The target was a cupin type-2 domain-containing protein from unclassified Chitinophagaceae.

Target sequence: MRSSIIFLIIFTLCTISCKHKDNSIKDKSPAVKELPDTSFWNKAVSKFDTSNYVIQLKHMQEFYDVPGEFGYIGEGKDYGFSSLSFILTNTQPNGGPPLHVHKSEEAHILHEGSILYTMGDKTFTATGPYIVRIPAGVPHTFLNTGDKELHLTAAFPTNVISYTELGRNPLVKDTSVYKKKHKHNSQHN

Starting minibinder sequence: GKKFEFAIFDGGSDEEYLAFAQKSAQDIREALADPDMDLTARDRRTARLTLRIYEREIAELLAK

The two are predicted to dock like this:
């Protein structure tokens, strides 16, 4: 018997009732504890004028992952990069993304805070300032084990981010955060 | 050869995730054993690592 399992790249990934072109000034802190509407999660990327050298976070696609993983995704193809992409997070205490994998390698850069990682079959804590190397094809996830929001930067050596969601974050011990099904708005990117 | 793709979990309870993880682990075992499956060396490594993660999660969920 052969099995075939289709893994759609579900880009789960932005904010709140607030809009992408959002009224707020430049100091955007995501709402603590508030779960954004998933339509906000998958908003289309606003057109960016590549004559500008500065990419403001408000022009990047916003994301949210249960639990508490907020941030911005910058696929470089949309911002004038030929070979780089970035994710910038506002990871809440006890927050983190699903278990996932990329086809490209990834670097995590953290100036301050502590993150518990699952990286393949290993689990370890890293405390900033650091760079963590995530080899291509290694399934991983993480959890903010501190008591403050942290700001993780992820960098990719490609202008399109490959992302495959493999399952729930195994580091999340309070699994009641997953009891409600959420309908994700799928975007291919 | 045949293509292997990882399953997608649609959210929900611990019981739903346990069933998902058990099925996905079995599908990975079958894919790794199938000589007709089109898997690169890197795909095989990804699958083996993912399988180990699912096996730990299954054991933890069953111990609850």
């Amino acid at each position: 018997m052969r099995s075939s399992i289709i893994f759609l790249i579900i880009f789960t990934l932005c904010t709140i009732s607030c809009k992408h072109k959002d009224n707020s000034i430049k100091d955007k802190s995501p709402a603590v504890k508030e779960l954004p509407d998933t339509s906000f999660w998958n908003k289309a990327v606003s057109k960016f004028d590549t004559s500008n050298y500065v990419i403001q976070l408000k022009h990047m696609q916003e994301f949210y992952d249960v639990p508490g993983e907020f941030g911005y995704i910058g696929e470089g193809k949309d911002y004038g990069f030929s070979s780089l992409s970035f994710i910038l997070t506002n990871t809440q205490p006890n927050g983190g993304p699903p278990l996932h994998v990329h086809k490209s390698e990834e670097a995590h850069i953290l100036h301050e805070g502590s993150i518990l990682y699952t990286m393949g079959d290993k689990t370890f804590t890293a405390t900033g300032p650091y760079i963590v190397r995530i080899p291509a094809g290694v399934p991983h996830t993480f959890l903010n084990t501190g008591d403050k929001e942290l700001h993780l930067t992820a960098a990719f050596p490609t202008n399109v981010i490959s992302y495959t969601e493999l399952g729930r974050n195994p580091l999340v011990k309070d699994t009641s955060v997953y009891k409600k099904k959420h309908k994700h708005n799928s975007q291919h990117n | 050869g045949k293509k292997f793709e990882f399953a997608i979990f649609d959210g929900g309870s611990d019981e739903e995730y346990l069933a998902f993880a058990q099925k996905s682990a079995q599908d990975i075992r079958e894919a790794l054993a199938d000589p007709d499956m089109d898997l690169t060396a890197r795909d095989r490594r990804t699958a083996r690592l993912t399988l180990r993660i699912y096996e730990r999660e299954i054991a933890e969920l069953l111990a609850k």

All structures and changes in binding were computed, not measured.

The R42M/R56E mutant was predicted to grip the target more tightly than the starting design. In binder helix 2, Arg42 had touched target Ala136 and hydrogen-bonded to the Lys103 backbone, whereas Met42 lay against both residues and Gly137, a patch that may suit a flexible nonpolar chain. Glu56 gave up the arginine's contacts with target Asp121. Neither mutation could be credited separately, and both entered the incumbent, the best design so far.

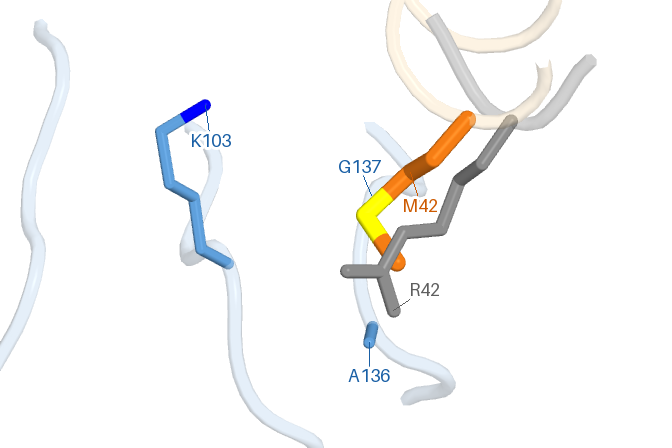
R42M is shown beside target Lys103, Ala136 and Gly137, with the old side chain gray, the new one orange and target residues blue. In every panel, a dashed line is a polar contact in that particular model; a bond that most other predictions lack is treated as absent in the text.

With G12E, in the loop before binder helix 1, predicted affinity increased. The backbone hydrogen bond from Gly12 to target Tyr178 gave way to one from the Glu12 backbone to target Arg168. The binder shifted, and its Glu60 formed a salt bridge with target Lys173, so the benefit may have come partly from repositioning. G12E was carried forward.

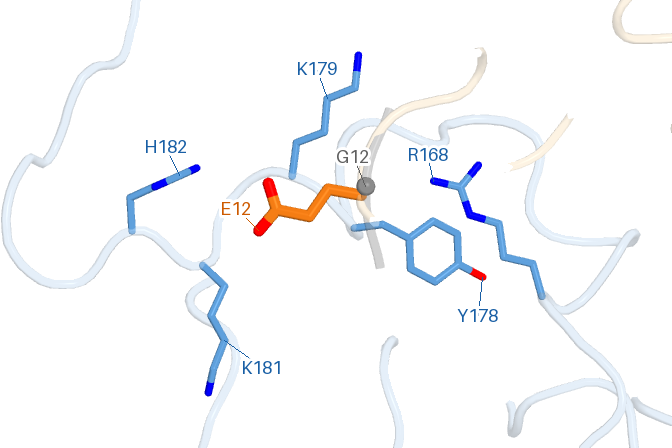
G12E is shown with target Arg168, Tyr178, Lys179, Lys181 and His182.

For A7Q/E12M/R52L, the computed verdict was a large loss. Binder Ala7 and Arg52 had only grazed target Glu165 and Asp121, respectively, while Glu12 had bonded to target Arg168. The mutant could not be placed reliably on the target, leaving no new contacts to interpret, and the incumbent was retained.

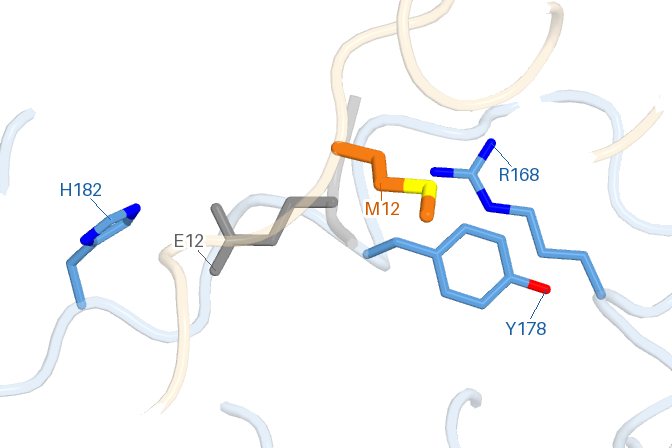
E12M is overlaid on the earlier pose near target Arg168, Tyr178 and His182.

The A7K/T50Y mutant showed greatly reduced predicted binding and was discarded. Thr50, in binder helix 2, had rested against target Leu166, where a tyrosine ring may have been too bulky. No dependable complex emerged, however, and an effect of the new loop lysine could not be excluded.

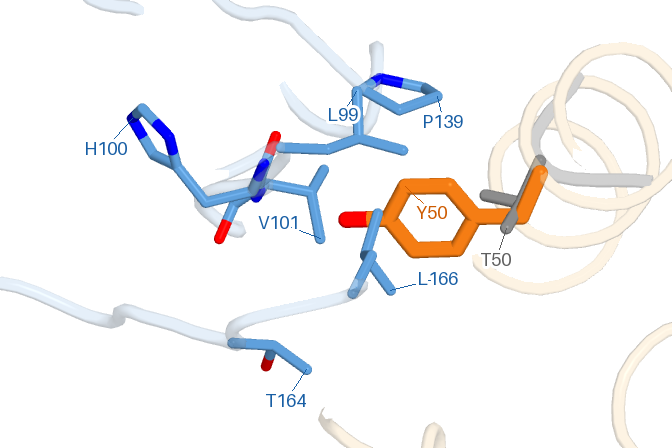
T50Y is overlaid on the earlier pose near target Leu99, Val101, Pro139 and Leu166.

Carrying A31G, the binder was expected to bind far less readily than the incumbent. Ala31, in helix 1, had made no lasting target contact, and the mutant's placement was uncertain, so contacts did not explain the result. Glycine's backbone flexibility may have destabilized the helix.

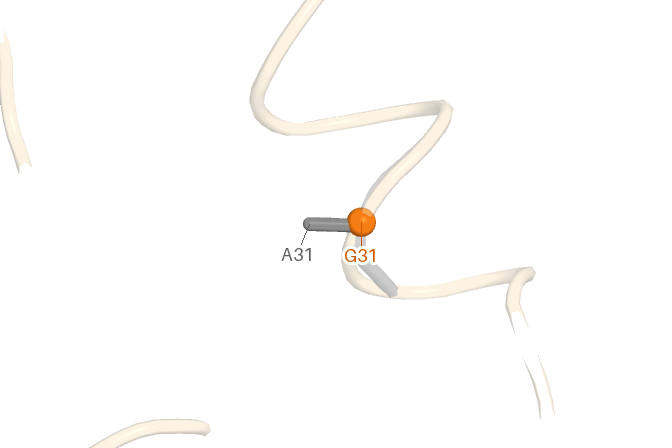
A31G is overlaid on the earlier pose, with no target residue close enough to draw.

Y17L appeared to leave predicted affinity much lower. Tyr17, in binder helix 1, had lain across target Gly167 and Arg168 and hydrogen-bonded to the Arg168 backbone. Leucine offers neither a flat ring nor a hydroxyl, which may be why no well-defined binding mode was found. Tyr17 was kept.

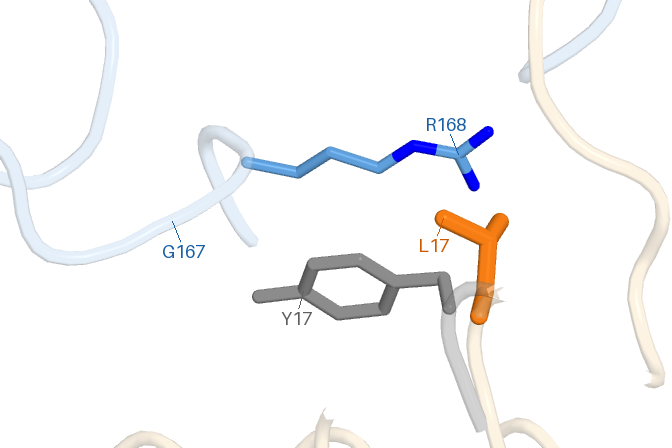
Y17L is overlaid on the earlier pose beside target Gly167 and Arg168.

The modelled grip of the S13D/E57W mutant was far looser than the incumbent's. Binder loop residue 13 only brushed target Arg168 as either serine or aspartate. In helix 2, Trp57 kept the glutamate's contact with target Pro170 and added Leu99, Gly167 and Arg168. However, the binder moved and its Tyr17 lost contact with target Gly167, suggesting that the indole intruded on existing packing. Neither mutation was adopted.

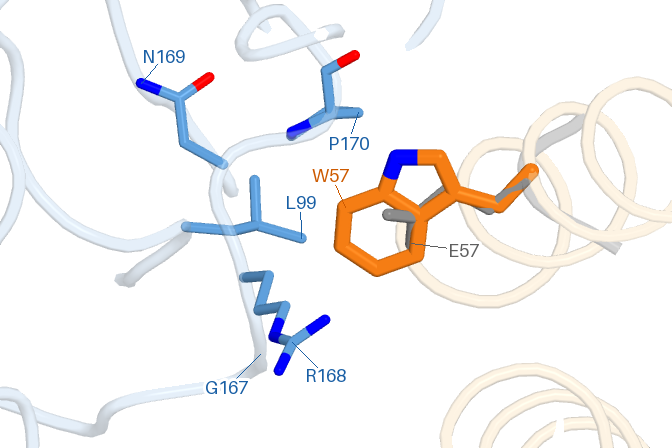
E57W is shown with target Leu99, Gly167, Arg168 and Pro170.

The predicted affinity of the D14Y/Y54F mutant decreased sharply. Asp14, in binder helix 1, had formed a salt bridge with target Arg168 and a hydrogen bond with Thr175; Tyr14 instead leaned on target Tyr178. In helix 2, Phe54 lacked the hydroxyl that had bonded to the target Leu166 backbone. The pose shifted, and a new salt bridge from binder Glu57 to target Arg168 apparently did not compensate. Either mutation could have been responsible, and both were dropped.

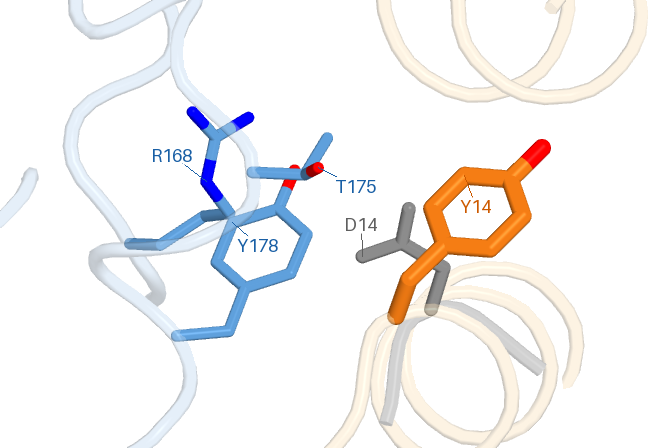
D14Y is shown with target Arg168, Thr175 and Tyr178.

The verdict on M42W was a large predicted loss. Binder Met42 had fitted against target Lys103, Ala136 and Gly137, whereas the mutant yielded no trustworthy arrangement. The incumbent kept methionine. Because this site had accommodated both arginine and methionine, it may need a slender, flexible side chain rather than a rigid ring system.

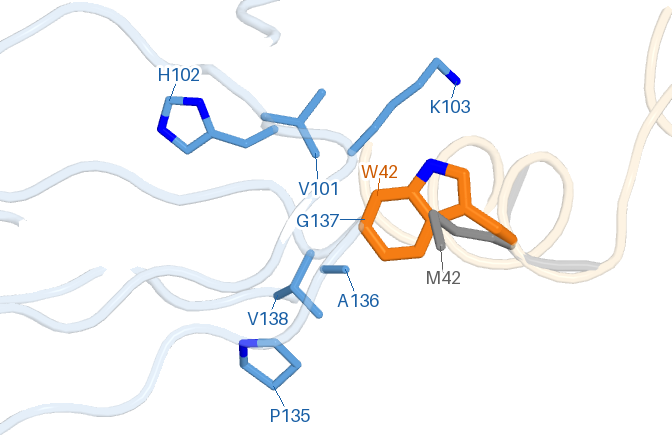
M42W is overlaid on the earlier pose near target Lys103, Ala136 and Gly137.

The E12M mutant showed much weaker computed binding and was set aside. It had no reliable pose, so this mutation alone could have accounted for the A7Q/E12M/R52L result. Binder Glu12 had bonded to target Arg168 through its backbone, which methionine shares, so that contact did not explain the loss. A nonpolar chain may have been poorly suited to the basic target residues nearby.

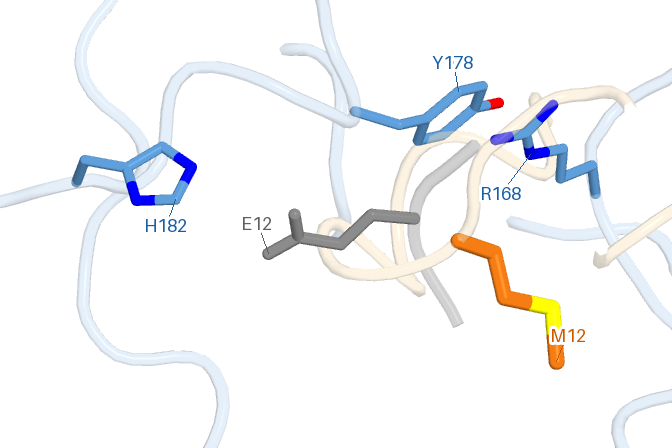
E12M is superimposed on the earlier pose with target Arg168, Tyr178 and His182.

With I8S/E12D, the binder was predicted to engage the target far less readily, and the incumbent stood. Binder loop residue 8 made no persistent contact before or after. Asp12 lost the bond to target Arg168 as the pose shifted. Negative charge at position 12 may be insufficient without glutamate's length, although I8S could also have caused the decline.

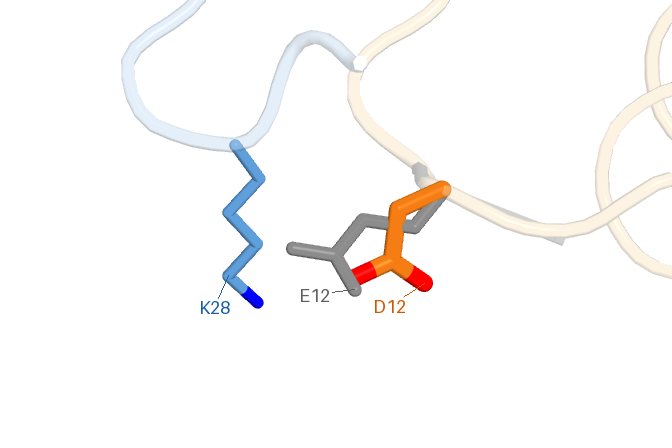
E12D is shown near target Lys28, with the old binder overlaid on the new pose.

I8L/E56R/E57Q seemed to leave predicted affinity higher. In the binder loop, Leu8 reached target Glu165, which isoleucine had not. In helix 2, the restored Arg56 again lay against target Asp121 and bonded to its backbone. Gln57 kept the contact with target Pro170 and added a hydrogen bond to the Arg168 backbone, plausibly because an amide can donate a hydrogen bond where a carboxylate cannot. The contributions were not separated, and all three mutations entered the incumbent.

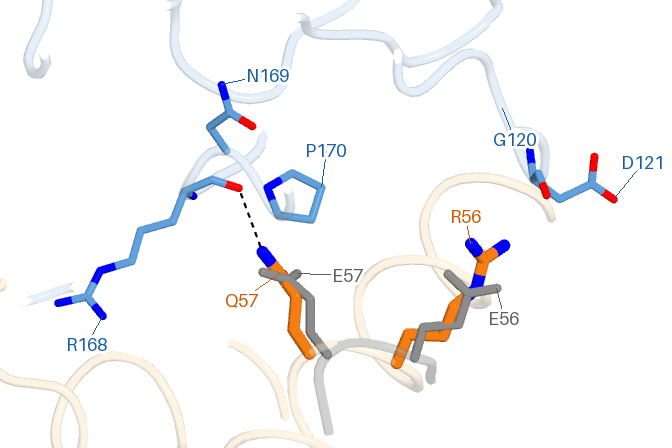
E57Q and E56R are shown with target Gly120, Asp121, Arg168, Asn169 and Pro170.

The L8T/L49Y/I53F mutant had a far looser predicted grip and was not retained. Thr8 lost the contact with target Glu165. In binder helix 2, Tyr49 touched the same target residues as leucine (Gly120, Asp121, Val138 and Pro139), while Phe53 added target Thr118 and Pro170 to Leu99 and Pro139. The binder shifted, separating its Arg56 from target Asp121 and its Gln57 from target Pro170. The larger rings may have displaced the helix, though no mutation was tested alone.

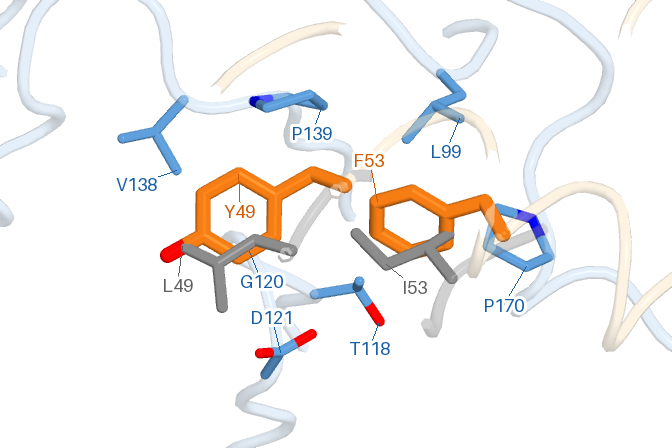
I53F and L49Y are shown with target Leu99, Thr118, Asp121, Val138, Pro139 and Pro170.

For F6L/F20T/T50V, computed affinity decreased. Binder loop residue Phe6 had covered target Thr164 and Leu166, but the mutant adopted a different pose in which Leu6 merely skimmed target Tyr64. In helix 1, Thr20 lost the phenylalanine's faint contacts with target Leu166 and Gly167, while binder Val50 kept target Leu166 and added Pro139. Removing two aromatic rings may have weakened the packing around Leu166. The incumbent was unchanged.

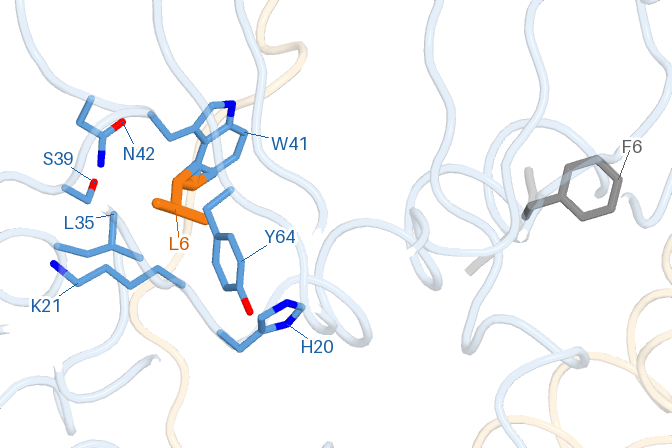
F6L is shown near target Leu35, Trp41 and Tyr64, with the old binder overlaid on the new pose.

D14E returned a verdict of a large predicted loss. Binder Glu14 preserved the hydrogen bond to target Thr175 but not the salt bridge with Arg168. The pose shifted, and binder Leu8, Ser13 and Thr46 lost contacts with target Glu165, Arg168 and Val101, respectively. Since the charge was conserved, the extra methylene probably misplaced the carboxylate. Asp14 was kept.

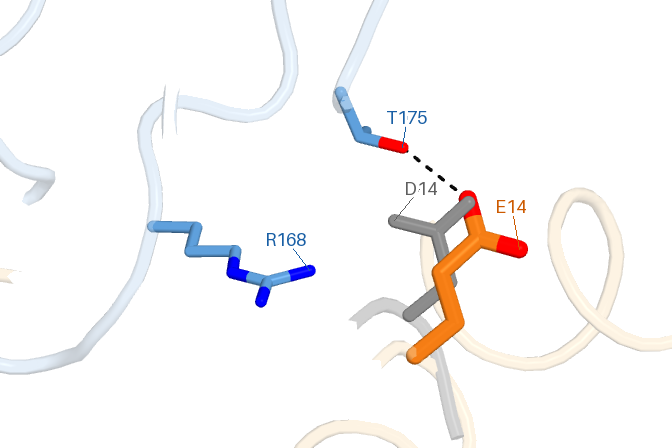
D14E is shown with target Arg168 and Thr175, with the old binder overlaid on the new pose.

The best design overall carried I8L, G12E, R42M and E57Q, with position 56 returned to arginine. It was predicted to bind far better than the starting design, and its interface was modelled with confidence.

Final sequence: GKKFEFALFDGESDEEYLAFAQKSAQDIREALADPDMDLTAMDRRTARLTLRIYERQIAELLAK

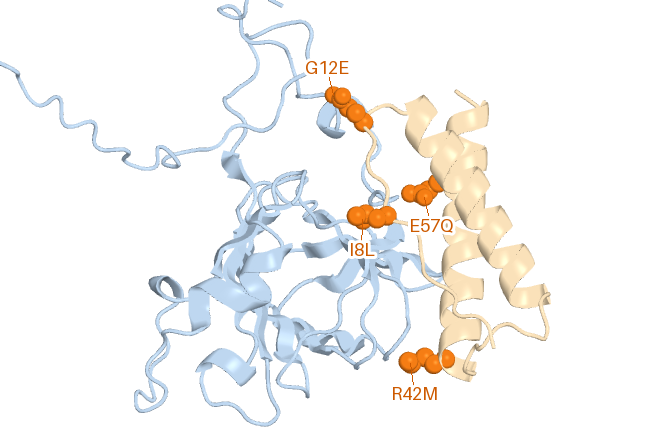
The whole final complex is shown with the target pale blue, the binder pale orange and the side chains that differ from the start as orange spheres.

The predictions favored a polar network around target Arg168, comprising binder Asp14 for the salt bridge, Tyr17 and Gln57 for hydrogen bonds to the target backbone, and Glu12 and Ser13 bonding through their own backbones. Beside it, they favored binder Phe6, Thr50 and Tyr54 around target Leu166, with Leu8 against target Glu165. Along helix 2, the preferred design placed flexible Met42 by target Ala136, Thr46 in a hydrogen bond with target Gly137, and aliphatic Leu49 and Ile53 on target Pro139. Complementary charges completed the interface, with binder Arg52 and Arg56 at target Asp121, and binder Glu60 at target Lys173.

Single mutations argued against methionine at binder position 12, a longer acid at 14, leucine at 17, glycine at 31 and tryptophan at 42. Combined mutations suggested, less directly, avoiding aromatic rings at 49, 50, 53 and 57. Overall, the predictions favored side chains of matched length and hydrogen-bonding ability over bulkier ones that gained contacts while their neighbors lost them.